User: How can a small protein grip a surface where greasy side chains lie among lysines and arginines, whose charges are costly to bury? My target is an archaeal DUF91 domain-containing protein.

Target: MVEVKANISPPLDKWLEPEGYKVRKEEEIETDLTESQRGYTDLVADKDGETLRIEIEHRSPKEQVETNIRKNLELSDMLYIIASDETAKRKVIQVALKTLFRLRKETMGRDLKIKIANINELGRSKFKEWFELKQD

Starting minibinder: MEDVIWFSLRSNFDEILKIIKSLVGDTDKKASNQINKAIDEIQNGDTTKEEKDEILEEIFDVFFDFD

Co-folded model of the target and the binder:
Amino acid sequence: MVEVKANISPPLDKWLEPEGYKVRKEEEIETDLTESQRGYTDLVADKDGETLRIEIEHRSPKEQVETNIRKNLELSDMLYIIASDETAKRKVIQVALKTLFRLRKETMGRDLKIKIANINELGRSKFKEWFELKQD
Amino acid sequence: MEDVIWFSLRSNFDEILKIIKSLVGDTDKKASNQINKAIDEIQNGDTTKEEKDEILEEIFDVFFDFD
């Protein structure tokens, strides 16, 4: 898990920082969803008031994936999840669908979005489009 | 699966069901048949919004039991 995040995190830094983003890793957040009332977001990238919240998923249990989704959606209407491979991506999609469905009544009036990709699909040529980064 | 997948709660039932069908089509055939039948009932049956929600809840319960 830690090794996988280290392999994916450096490419994201190298892709986002030249675009003007300040990347913070392992950002601590407060949440009622955990016993400690603390959680972490794997990567947070900030540029001119735009914030990208990014989770890297490999083999976390479904319950942990759900908690990761819910805690980030407490702070943002948009969450990006980058899976280490296709198997992880499929698992994340399943959990994300169920989580958003479970949240539908609690979050009426919010337009929540989760984008999910396999890191092998992004590469340097596709990440700008995938993150929908503003050009100029 | 597609290269990039996203979804929004503003998506209608049809978009959610399309994603579910895509995921289930790669798994156990018995579970797939149950889910496709339930999807057909949501799309083509004479069901209320509350009944559609109940059917979706059942689909998600079956879907997460694939592990």

Reply: It must cover the nonpolar parts while leaving each charge water or a partner. Every effect described here rests on how a modelled interface is rated, so structures and outcomes alike are computed, not measured.

User: What do the binder swaps E2Q, E57F and F60R do?

Reply: Predicted affinity is lower, so the start remains the current lead. In the binder's third helix, E57 paired with target R104, and F60 covered target L97, K98 and F101. Disturbing them may matter, but the variant cannot be placed reliably.

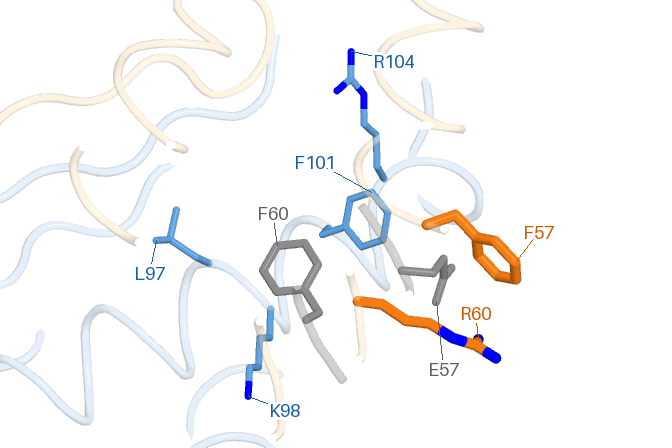
F60R and E57F near target L97, K98, F101 and R104, with old side chains gray, new ones orange and target residues blue. These views use one predicted model apiece and draw its polar contacts as dashes; a bond that most other predictions lack is treated as absent in the text.

User: And I5M, I20L and L23K?

Reply: These are expected to hurt. I5 on the binder's strand and L23 in its first helix both leaned on target I93. Lysine may suit that greasy neighbor badly, though the new arrangement is uncertain.

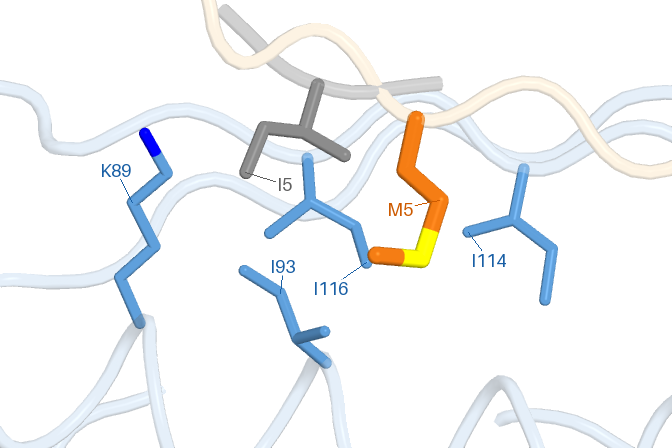
I5M beside target K89, I93, I114 and I116.

User: What about M1F, D3S and F60N?

Reply: This is a poorer predicted binder, with no dependable pose. Serine removes a like charge near target E121, but any relief may be outweighed by altering binder M1 and F60, both nonpolar contacts.

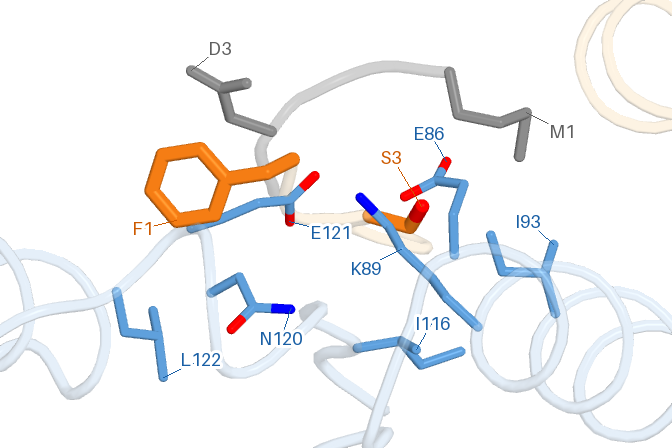
D3S and M1F laid onto the earlier pose, near target K89, I93 and E121.

User: How do S8E, L9I and I19Y fare?

Reply: Predicted affinity hardly changes, and they are dropped. The binder shifts: position 9 leaves target R104 for I93, L97 and L100, while E8 meets target K115. The new contacts apparently just replace the old.

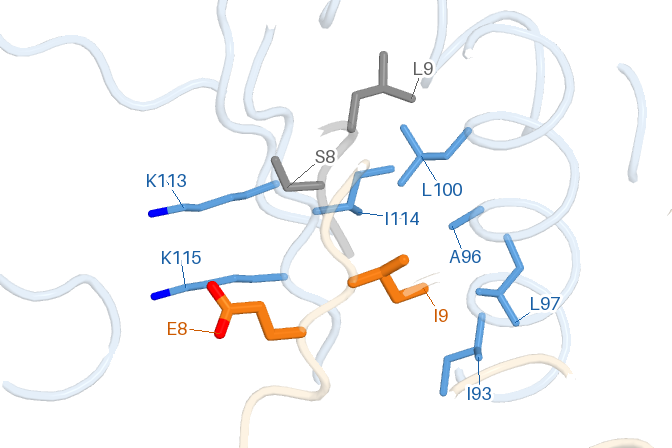
L9I and S8E near target I93, L97, L100 and K115, with the old binder laid onto the new pose.

User: Suppose the step is D3E, I5Y and F60E?

Reply: The predicted effect is roughly neutral, so the start stays. Binder I5 and F60 both lay against nonpolar target residues, and without a trustworthy new pose, this tolerance goes unexplained.

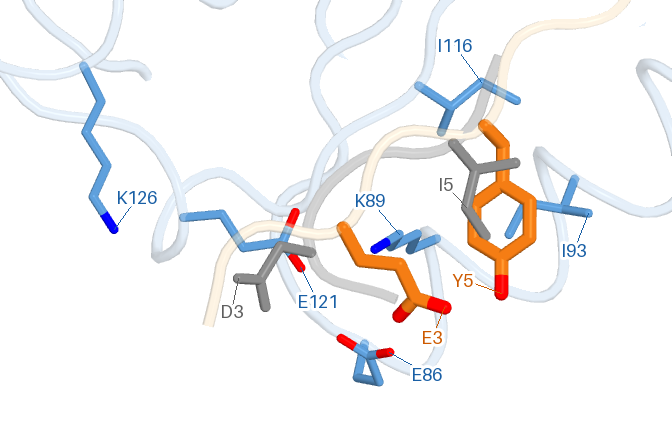
I5Y and D3E near target K89, I93, I116 and E121.

User: And M1H, D26Y and F63Q?

Reply: Predicted affinity is again similar, and nothing is kept. Binder loop residue Y26 settles against target R90 and I93, perhaps offsetting the contacts that positions 1 and 63 lose with target I93 and Q94.

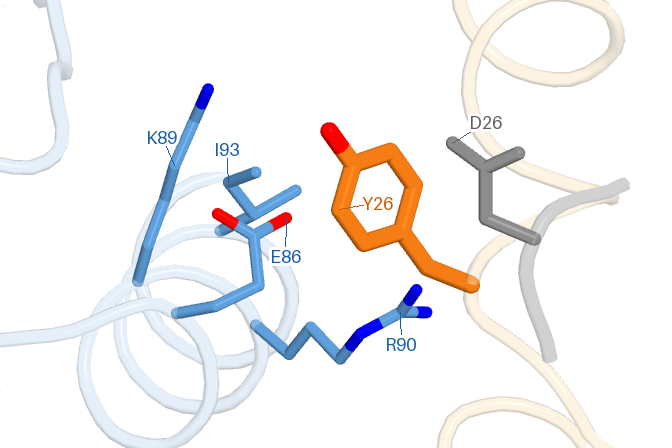
D26Y near target R90 and I93, with the old binder laid onto the new pose.

User: What does E57P do alone?

Reply: Its predicted effect is negative. Proline removes the charge that paired with target R104 and tends to disrupt helices. Either could contribute, and the pose is too uncertain to tell.

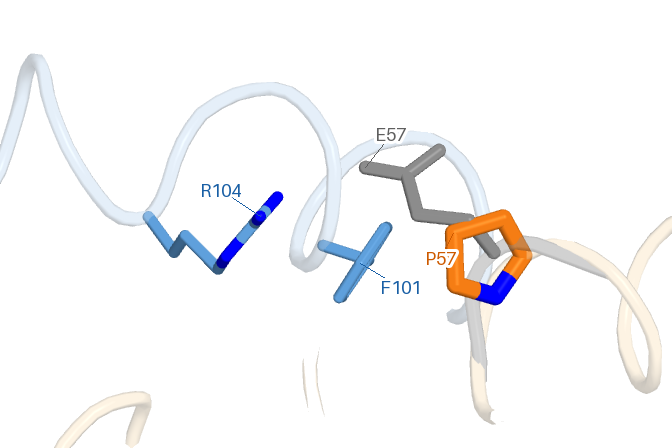
E57P beside target F101 and R104.

User: And L9T alone?

Reply: Predicted affinity is far higher, making this the current lead. In the loop after the binder's strand, leucine rested on target R104. Threonine nestles among target L100, L103, R104 and L112, hydrogen bonds to the backbone of R110 and L112, and pairs its own backbone with L112. A compact side chain bearing both methyl and hydroxyl groups seems suited to this partly greasy, partly polar niche.

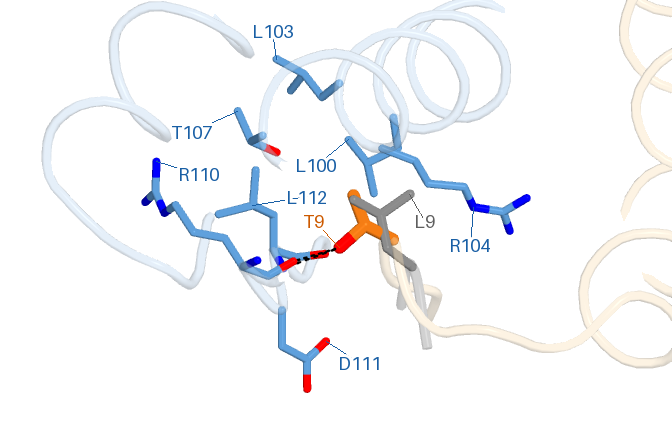
L9T among target L100, L103, R104, R110 and L112.

User: What do D3S, W6E and L56M add?

Reply: They give a better predicted binder and are all carried forward. Binder S3 sits against target E121 without aspartate's negative charge, E6 forms a salt bridge with target K115 where tryptophan only packed, and M56 stays on target F101. Improved charge matching is plausible, but no swap is isolated.

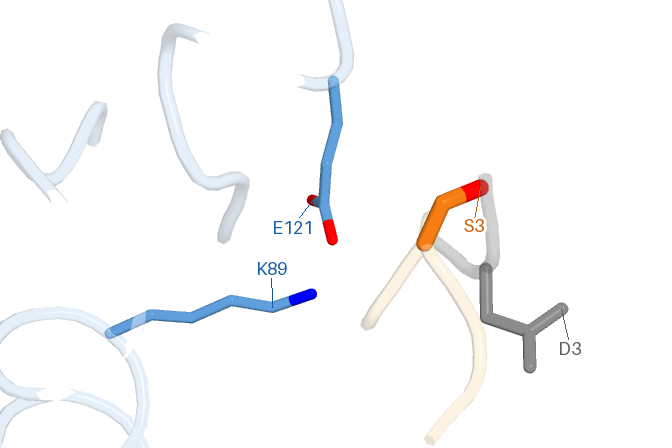
D3S beside target K89 and E121.

User: How about S3Y, T9Q and I20Y?

Reply: Predicted affinity falls below the current lead's. Both tyrosines touch more of the target, and binder Q9 still hydrogen bonds to the target backbone, so contacts offer no clear explanation. Holding a flexible glutamine still may carry a cost.

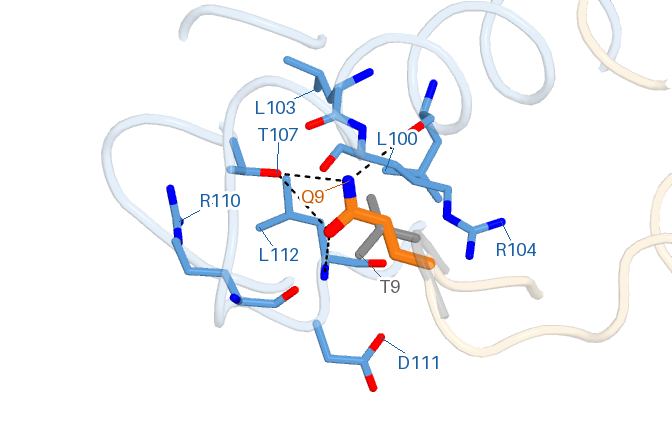
T9Q among target L100, L103, T107 and L112.

User: And I5F, T9D and I19Q?

Reply: They are expected to hurt badly. The binder's strand slips, with position 5 pairing with target I114 instead of I116. Binder D9 leaves threonine's niche, and Q19 only grazes target L97. Burying aspartate is probably unfavorable, though the bulkier F5 could also drive the shift.

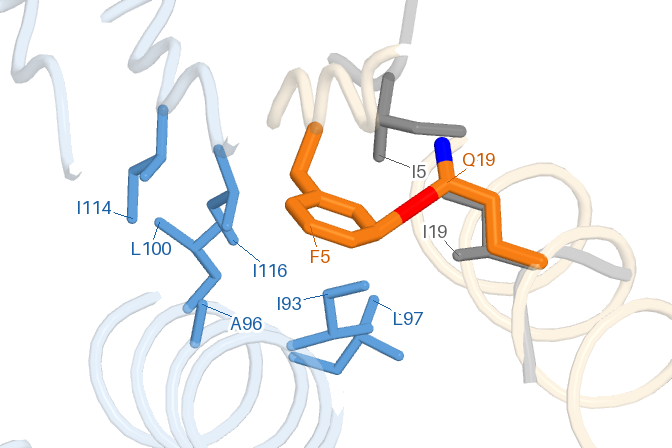
I5F and I19Q near target I93, L97, I114 and I116, with the old binder laid onto the new pose.

User: What follows from F13V, I16L and E57Q?

Reply: A poorer predicted binder. Position 13 lets go of target F101 and R104, position 16 draws back from target L97, and Q57 loses the salt bridge to target K105. Both binder helices involved seem to loosen their hold.

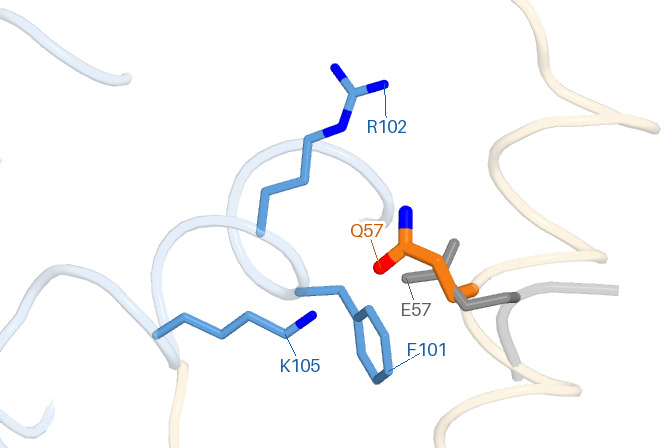
E57Q near target F101 and K105.

User: What about F60L with F64Y?

Reply: The predicted effect is positive, and both join the current lead. Binder L60 still covers target L97, K98 and F101, so a ring seems unnecessary there. Y64 stays against target K98, adds V95 and K62, and makes a backbone hydrogen bond with K62. Either swap could be responsible.

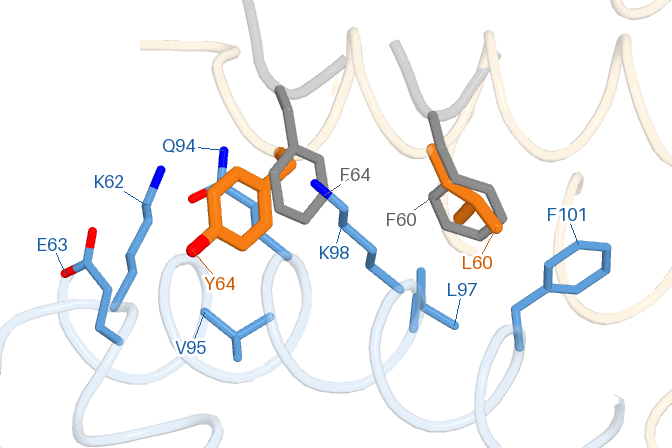
F64Y and F60L near target K62, V95, L97, K98 and F101.

User: And D14E, I20T and F63V?

Reply: These are expected to help, and all are kept. Oddly, binder T20 and V63 give up packing around target L97, and position 14 has no lasting contact either way. Elsewhere, binder M1 and I16 gain contact with target I93 and L97, so smaller side chains may let their neighbors settle.

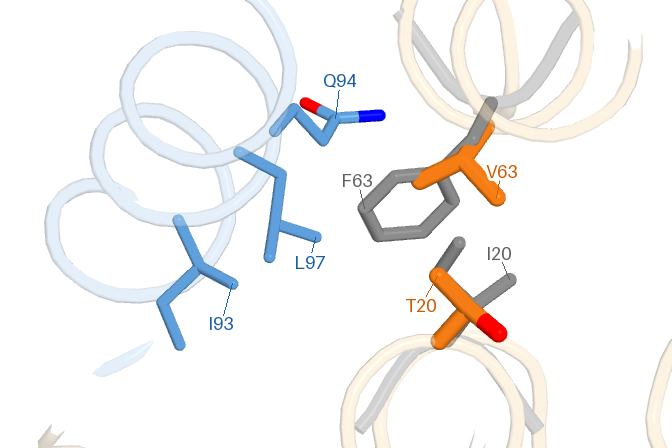
F63V and I20T near target I93, Q94 and L97.

User: How does a step with M1F, F7Y and F66Y go?

Reply: Predicted affinity is much lower. Binder F7 lay among target A96, L97, L100 and I114. Tyrosine hydrogen bonds to the target backbone there, but that may not repay burying its hydroxyl. Binder F1 also loses target I93, so the blame may be shared.

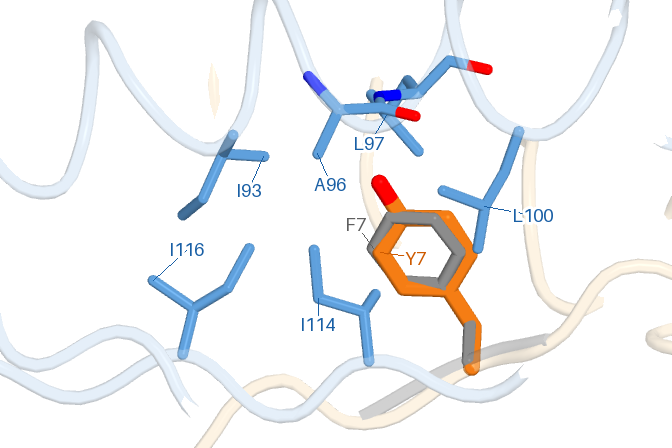
F7Y among target A96, L97, L100 and I114.

User: And F7H, L60I and Y64A?

Reply: The predicted effect is strongly negative. Binder H7 loses both the nonpolar pocket and the backbone pairing with target I114, I60 loses target L97, and A64 no longer reaches target V95. The combined loss of nonpolar cover is a likely cause.

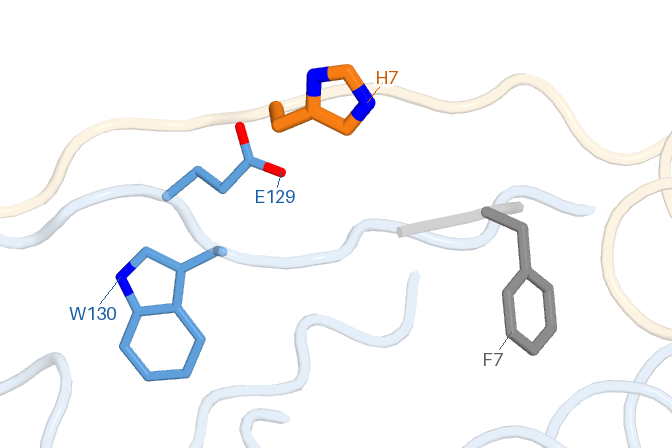
F7H with target E129 and W130, the old binder laid onto the new pose.

User: Which design is best overall?

Reply: The one carrying D3S, W6E, L9T, D14E, I20T, L56M, F60L, F63V and F64Y. It is a far better predicted binder than the start, with a confidently modelled interface.

Final sequence: MESVIEFSTRSNFEEILKITKSLVGDTDKKASNQINKAIDEIQNGDTTKEEKDEIMEEILDVVYDFD

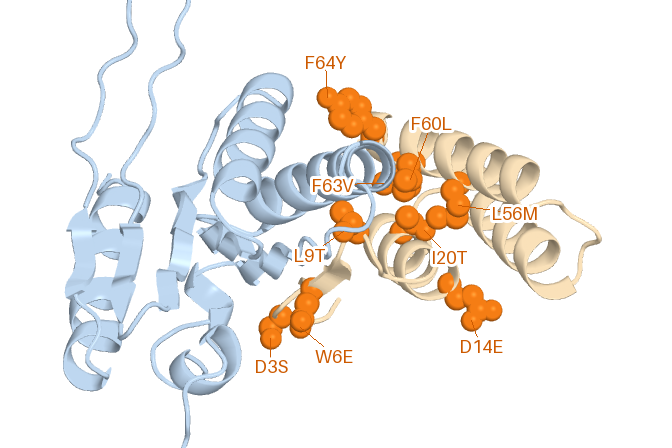
The final complex, with the target pale blue, the binder pale orange and changed side chains as orange spheres.

User: So what does this target want?

Reply: The predictions favor a binder strand whose nonpolar I5 and F7 pair their backbones with target I116 and I114, followed by a compact hydrogen bonder, T9, the only gain traced to a single swap. They also favor nonpolar side chains at binder positions 13, 16, 19, 23, 56 and 60, covering target I93, L97 and F101, and an aromatic at 64. At the rim, acidic binder D53 and D61 meet target R104, K105 and K98.

They disfavor proline at binder position 57 and, judging only from combined swaps, polar rings at 7, aspartate or glutamine at 9, and a small side chain at 13.